Designing a nanobody against a Eubacterium phosphoesterase

The target is a phosphoesterase from Eubacterium, possibly a single domain of it: MKKVIIISDSHGNLDNVRKIVEKEKNYDMVIHLGDLIGQDDLLKEICKCEIKCVRGNCDLMSENPLFDVVEVEKNKIFITHGHCFGVNFGVEKLCYAAEEEGCKIAMYGHTHYPANSVYGGIIVVNPGSVSQPRQLNHKPTYGILTVDDSGKLDVRIQYV

The starting nanobody, numbered sequentially like the target, is: DVQLQESGGGSVQAGGSLTLSCTASGLIFTIYLTGWYRQAPGKERELIATIFSSGRKHYKDSVQGRFIITRDNTGDNTKSTVTLQMNRLKPEDTAVYYCNTVRTNQPGQTWGQGTRVTVSS

The two are predicted to dock like this:
Amino acid sequence: MKKVIIISDSHGNLDNVRKIVEKEKNYDMVIHLGDLIGQDDLLKEICKCEIKCVRGNCDLMSENPLFDVVEVEKNKIFITHGHCFGVNFGVEKLCYAAEEEGCKIAMYGHTHYPANSVYGGIIVVNPGSVSQPRQLNHKPTYGILTVDDSGKLDVRIQYV
Amino acid sequence: DVQLQESGGGSVQAGGSLTLSCTASGLIFTIYLTGWYRQAPGKERELIATIFSSGRKHYKDSVQGRFIITRDNTGDNTKSTVTLQMNRLKPEDTAVYYCNTVRTNQPGQTWGQGTRVTVSS
């Protein structure tokens, strides 16, 4: 079984990421979906595992890519912050890009609202903001993706 | 850097046709996809057609079969033109139409100023 922690929109505050790694303990990868605000080295220090990052709209000096494809146990995952795909107007363009790249999963951030749905056969996930949530209860969130030995996917949103 | 200009809007009676153009200039080889959006009065902006650099196309159901998106990337690396041929227009197609690009190398989206389409009954 592979376990991936999905976080986004930390906006210069990784305190809750420390809580997440202590809580989850056993994980294989961390995906950060952008607005990391230059804390790439600190994130690596905290997580101590393979990390995949994409550039958010607030990451003005970042060399991280605007979008990427990550493979977990033969499952291709399209990752992006989402601002360049217009996710505030809907997830259609994001999902078309995921399909173009051969992905069945698309992950985005930017909105600070957690989401877990399906659009056009694409699993679409936003972990919400790990530090600056905008949904009604204002509780910080993150995502967990698990892939079992048979290749079955599970994705869920968690409160910090 | 990429600059976008929309053109081709106007007024037409229901059942008519219009062709919109989105001309991109600058670093056009960085364009990953181009999308056409529209915004009717009092409505949110909606994506209606998309074309990837690969040529793959997508349409919103409401325009499928009536609208045709195409791209002309002639061997001139200074311009790329994406057109939206709109056929069998209906009054509900009345909106400001915007083109927008996703680029591989730059943050954010590039938007044009929009071009107005009015379809009278």

Every structure and binding outcome here comes from computation, and none has been measured.

Step 1. What happens when the starting nanobody takes Y32R in CDR1, S54T in CDR2 and R103P in CDR3?

Result: Predicted affinity is far lower, and the variant cannot be placed reliably. Binder Y32 had rested against target F67 and F85 while hydrogen-bonding to E101, and binder S54 had hydrogen-bonded to target E100. Binder R103 only grazed the target. Losing the aromatic ring is a plausible cause, though a proline could also reshape CDR3. The starting design remains the incumbent, the best so far.

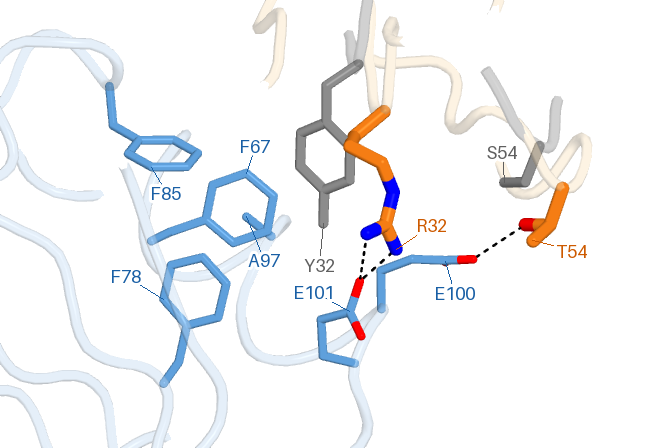
Y32R and S54T near target F67, F85, E100 and E101, with old side chains gray, new ones orange and target residues blue. Each close-up shows one of several predicted models, with close polar atoms joined by dashes; the description keeps to bonds found in a majority of the models.

Step 2. How does N100S, in CDR3, fare on its own?

Result: Computed binding drops sharply, leaving no trustworthy pose. The amide of binder N100 had accepted a hydrogen bond from target K93. Serine is also polar but shorter, so it may fail to reach the lysine. N100 stays.

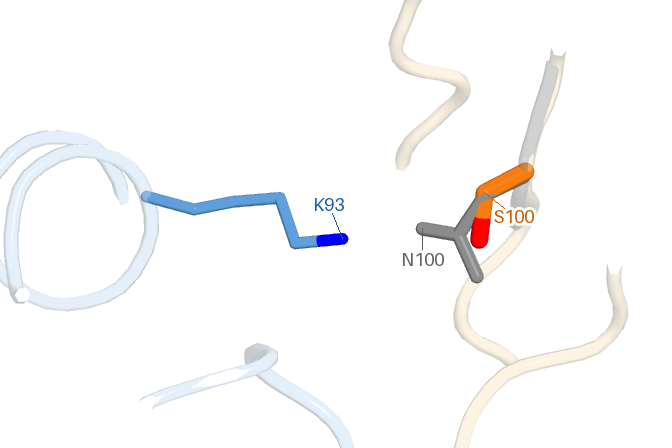
N100S beside target K93, with the variant laid onto the earlier pose.

Step 3. What do T50K and F52G in CDR2 do together with Q109L in CDR3?

Result: They bring a large predicted loss and no dependable model of the complex. Binder F52 had covered target Y96, A97 and E100 on a helix, which glycine cannot do. Leucine cannot repeat the hydrogen bond from binder Q109 to target K93, and binder T50, at the edge of target Y96, becomes long and charged. Any of these could contribute, and all are discarded.

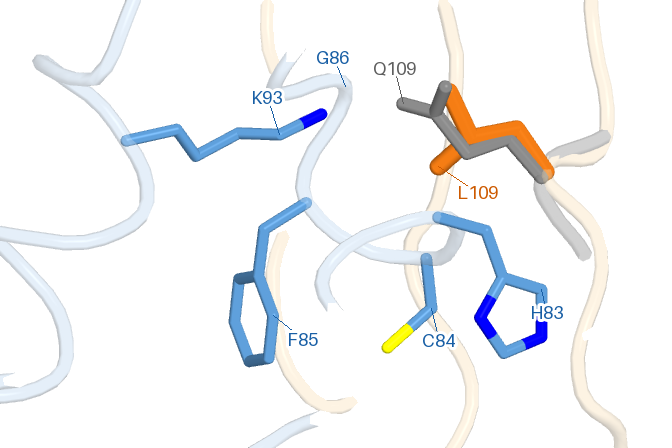
Q109L near target H83, C84, F85 and K93, with the variant overlaid on the earlier pose.

Step 4. Does Y59L, in CDR2, change anything?

Result: Predicted affinity is about the same. Binder Y59 only brushed target Y96, and the leucine makes no consistent contact, so this ring appears to add little to the interface. The incumbent keeps its tyrosine.

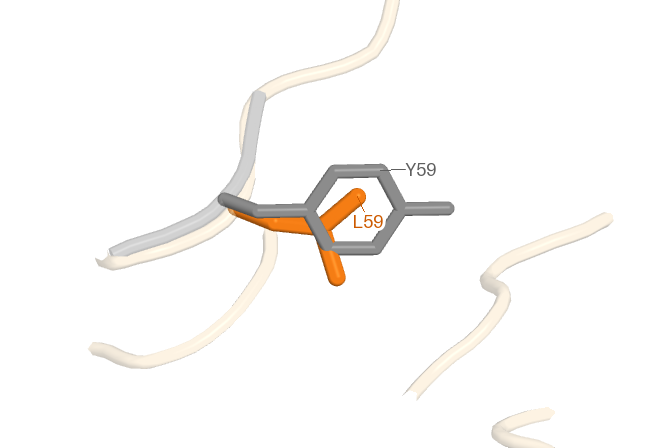
Y59L, with no target residue near enough to be drawn.

Step 5. What follows from H58W in CDR2, combined with T104I and P107D in CDR3?

Result: Computed binding goes down steeply, and the pose becomes uncertain. Binder H58 had lain against target Y96, where tryptophan may be too bulky. Binder T104 and P107 had only light contact with target loops around L66. The effects cannot be separated, and none of the mutations is kept.

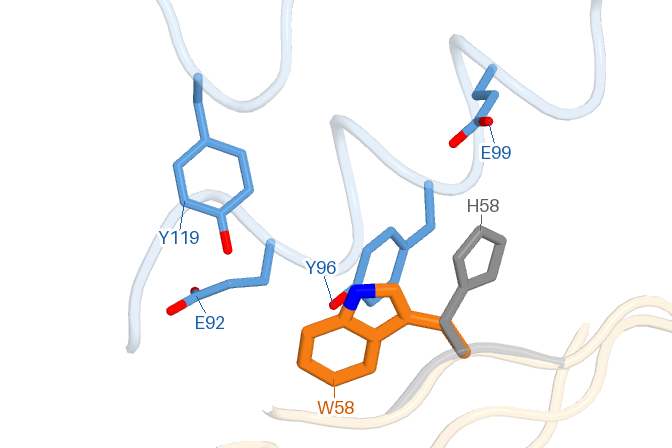
H58W near target E92, Y96 and E99, with the variant superposed on the earlier pose.

Step 6. How does the design respond to H58N in CDR2 with Q109D in CDR3?

Result: Predicted affinity is higher. Binder N58 still lies against target Y96, and binder T50 now settles against that ring too. Binder D109 keeps the contact with target C84 but lacks the glutamine's hydrogen bond to K93. Its negative charge may suit the neighborhood of that lysine, although no salt bridge is modelled and neither mutation can be credited alone. Both enter the new incumbent.

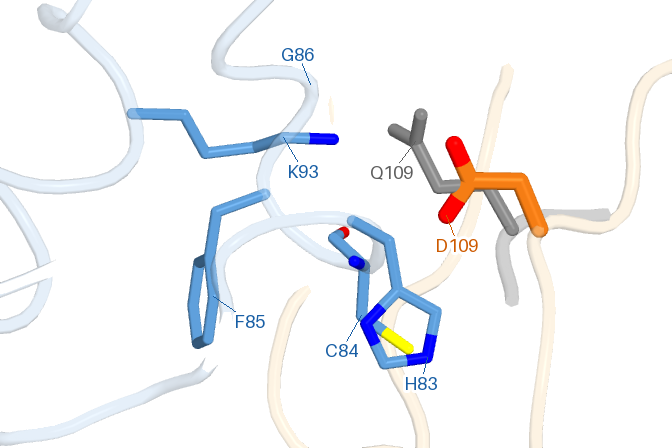
Q109D beside target H83, C84, F85 and K93.

Step 7. What is the effect of V102L, in CDR3?

Result: The predicted loss is large. Binder V102 had fitted against target C84, F85 and K93. Leucine retains the first two but loses K93, and binder D109 comes away from target C84. This suggests a snug site where even one extra carbon disturbs the neighbors, so valine stays.

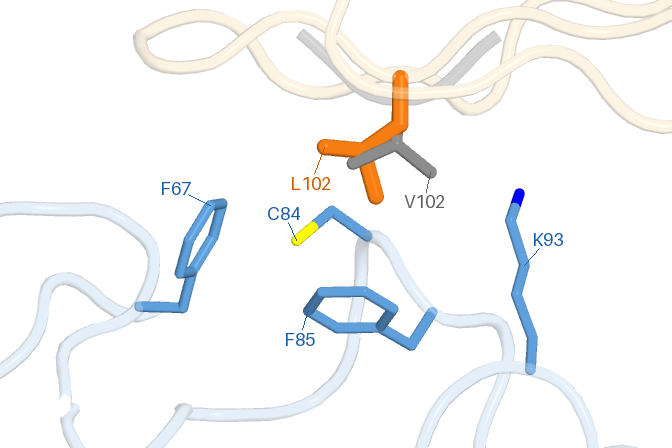
V102L among target F67, C84, F85 and K93.

Step 8. What if N58H restores the CDR2 histidine while Q106R changes CDR3?

Result: Computed binding goes down. Either residue at binder position 58 touches target Y96, while position 106 gives up a faint contact with target C84 and still skims L66. These small differences explain little. The outcome fits a preference for N58, but the arginine could equally be responsible. The incumbent stands.

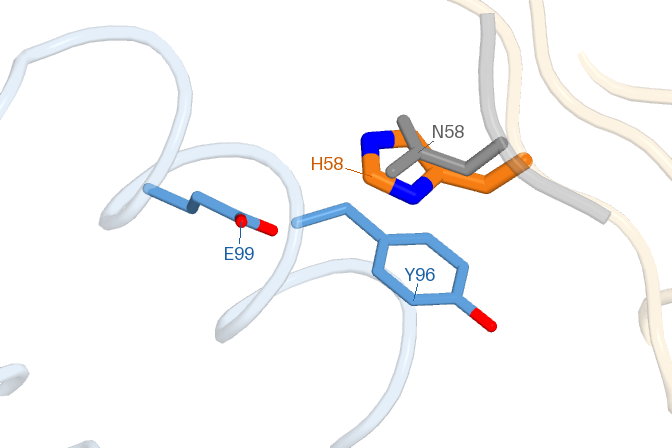
N58H next to target Y96 and E99.

Step 9. Where does T104A, in CDR3, leave the design?

Result: Predicted affinity is lower. Binder T104 had lightly touched target L66 and F67, and alanine reaches only F67. Binder L33 gains contact with target F85, apparently without making up the difference. Threonine may help fill the rim of the interface or shape the loop, and it is retained.

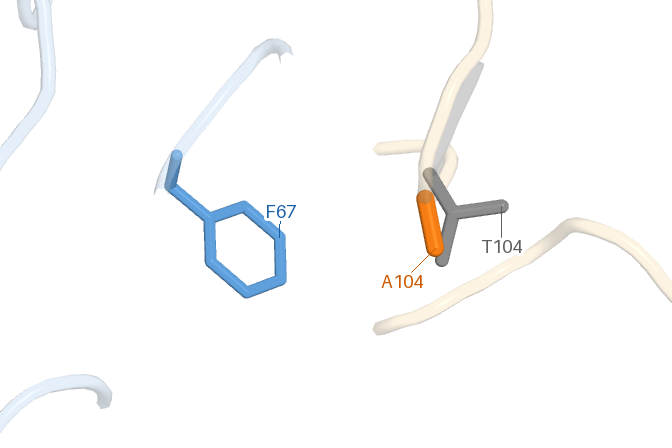
T104A beside target F67.

Step 10. What comes of pairing L33E in CDR1 with N100L in CDR3?

Result: Computed binding falls a long way, with no credible pose. Both original residues met target K93, binder L33 through nonpolar contact and N100 through a hydrogen bond. Glutamate might seem a natural partner for lysine, but here it replaces a hydrophobic side chain, while leucine removes the hydrogen-bond acceptor. Step 2 suggests that losing N100 could be enough, so L33E cannot be judged separately. Neither is kept.

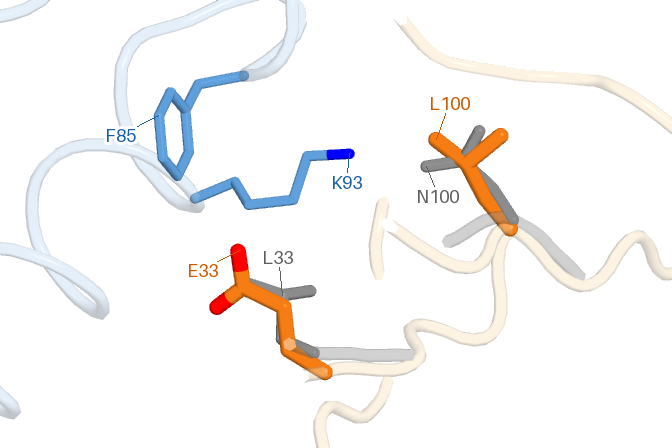
L33E and N100L near target F85 and K93, with the variant laid onto the earlier pose.

Step 11. How does D109V, in CDR3, compare with the incumbent?

Result: Predicted affinity is much lower. Binder D109 had rested against target C84, whereas valine merely grazes H83. A branched, nonpolar side chain seems poorly suited to this spot near target K93. Aspartate stays.

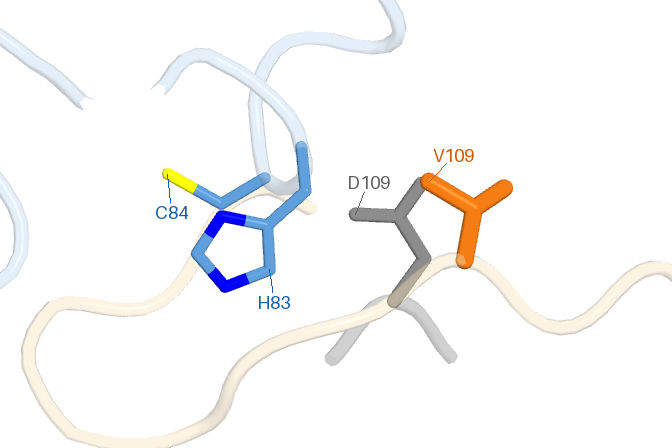
D109V near target H83 and C84.

Step 12. And what about D109K at the same position?

Result: This is a predicted loss, though milder than with valine. The lysine finds no lasting contact with the target, and the hydrogen bond from binder N100 to target K93 disappears too. Repulsion between the lysines is a reasonable inference, but charge repulsion cannot explain the valine result. Both substitutions give up the C84 contact that glutamine and aspartate can make. D109 is retained.

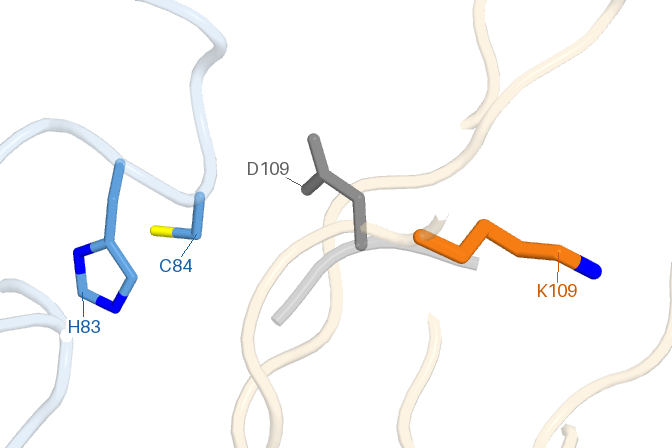
D109K near target H83 and C84.

Step 13. What happens with S53R in CDR2 plus N105D and Q106S in CDR3?

Result: Computed binding goes up. Binder position 53 has no regular target contact before or after, and positions 105 and 106 remain at the fringe of target L66. Elsewhere, binder K60 gains a salt bridge to target E92, while binder D109 loses its contact with target C84. The mutated residues' own contacts do not explain the gain, which may reflect a shift in loop shape or pose. All three are carried forward.

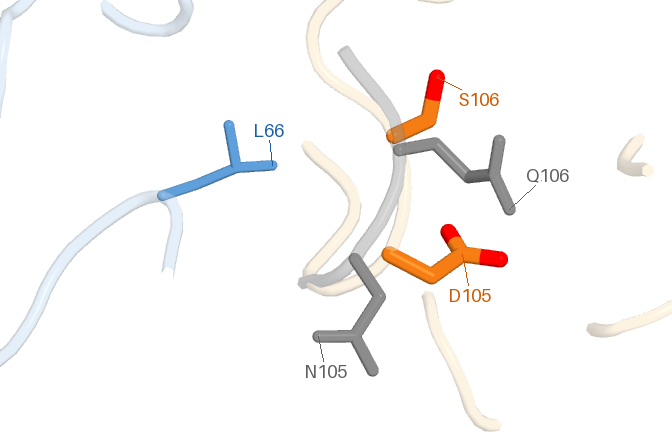
N105D and Q106S beside target L66.

Step 14. Does R56H, in CDR2, make a difference?

Result: Predicted affinity is essentially unchanged. In the incumbent, binder R56 leans against target E100, and histidine hydrogen-bonds to the same glutamate. One interaction seems to substitute for the other. The incumbent keeps arginine.

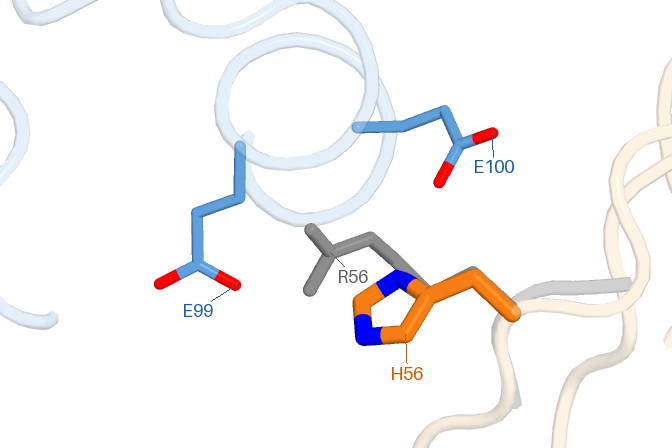
R56H near target E99 and E100.

Step 15. What does P107N do in CDR3?

Result: It gives a predicted gain. Binder P107 had only skimmed target R55, L66, H83 and C84. Asparagine hydrogen-bonds to target R55 and H83 and to the backbone of G56. The backbone of binder S106 also bonds to target R55, and binder D109 returns to target C84, though the salt bridge from binder K60 to target E92 is lost. An amide can both donate and accept hydrogen bonds, as proline's ring cannot, which probably suits these polar loops. N107 joins the incumbent.

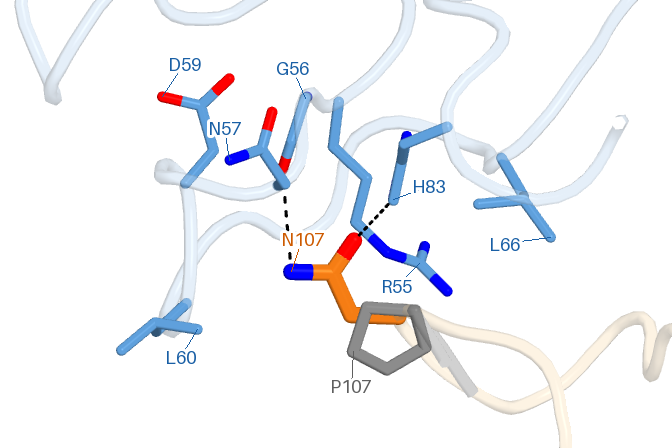
P107N among target R55, G56, N57, L66 and H83.

Step 16. How do Y32I in CDR1 and S54A in CDR2 fare together?

Result: Predicted affinity is far lower, and no reliable pose emerges. Isoleucine is hydrophobic but lacks both the flat ring that binder Y32 set against target F67 and F85 and the hydroxyl that bonded to E101. Alanine removes the hydroxyl linking binder S54 to target E100. As in step 1, these positions change together, so their shares are unknown. Both mutations are dropped.

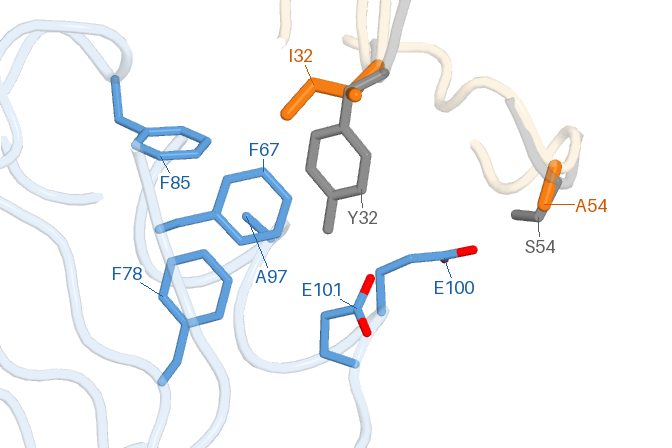
Y32I and S54A near target F67, F85, E100 and E101.

Step 17. What is the outcome of F52H in CDR2 with N100G in CDR3?

Result: The predicted loss is large, and the model cannot settle on a pose. Histidine offers a smaller, more polar ring where binder F52 covered target Y96, A97 and E100. Glycine has no side chain to bond with target K93. Every replacement of binder N100 has come with a steep fall, so the part played by F52H remains unclear. The incumbent is unchanged.

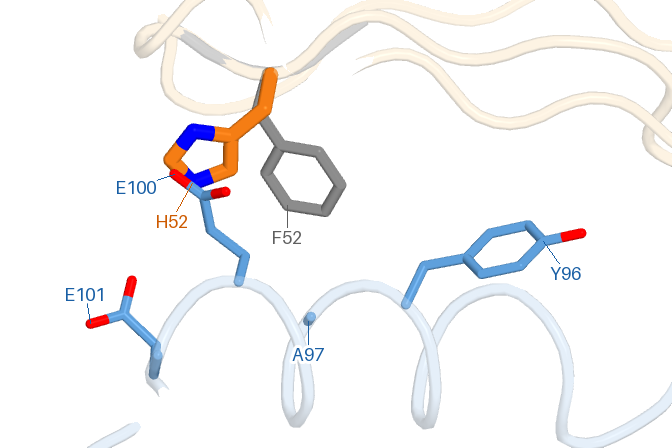
F52H near target Y96, A97 and E100, with the variant overlaid on the earlier pose.

The best design is the incumbent from step 15, with far higher predicted affinity than the start and a confidently modelled interface. It carries S53R, H58N, N105D, Q106S, P107N and Q109D: DVQLQESGGGSVQAGGSLTLSCTASGLIFTIYLTGWYRQAPGKERELIATIFRSGRKNYKDSVQGRFIITRDNTGDNTKSTVTLQMNRLKPEDTAVYYCNTVRTDSNGDTWGQGTRVTVSS

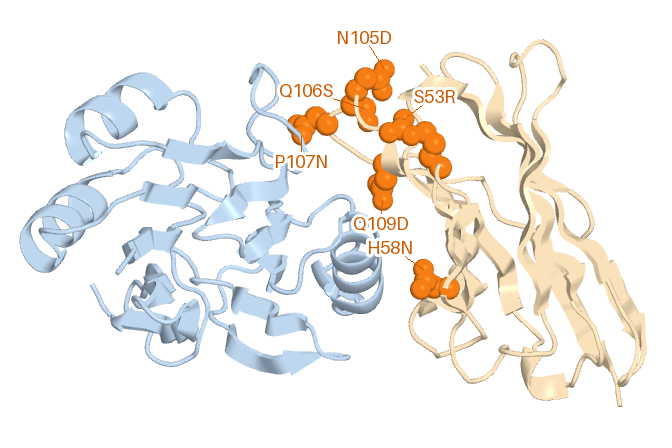
The final complex, with the target pale blue, the binder pale orange and side chains that differ from the start shown as orange spheres.

Against this target, the predictions favor a binder that surrounds the helical residue K93 with hydrogen-bonding groups, from binder N100 and framework Y37, and nonpolar surface, from L33 and framework L47. Further along the helix, target Y96 is covered by binder L47, T50, F52 and N58. The nearby target glutamates take polar partners, with binder S54 bonding to E100, Y32 to E101 and R56 forming a salt bridge with E99 in the final model. The aromatic rings of binder Y32 and F52 look worth keeping, although neither was changed alone.

On the target's loops, the predictions favor a compact valine at binder position 102 against C84 and F85, threonine at 104 against F67, an asparagine at 107 bonding to R55, G56 and H83, and aspartate at 109 beside C84. They disfavor replacing binder N100, enlarging V102, trimming T104 to alanine, or putting valine or lysine at 109. Leucine at binder position 59 and histidine at 56 leave computed binding about where it was.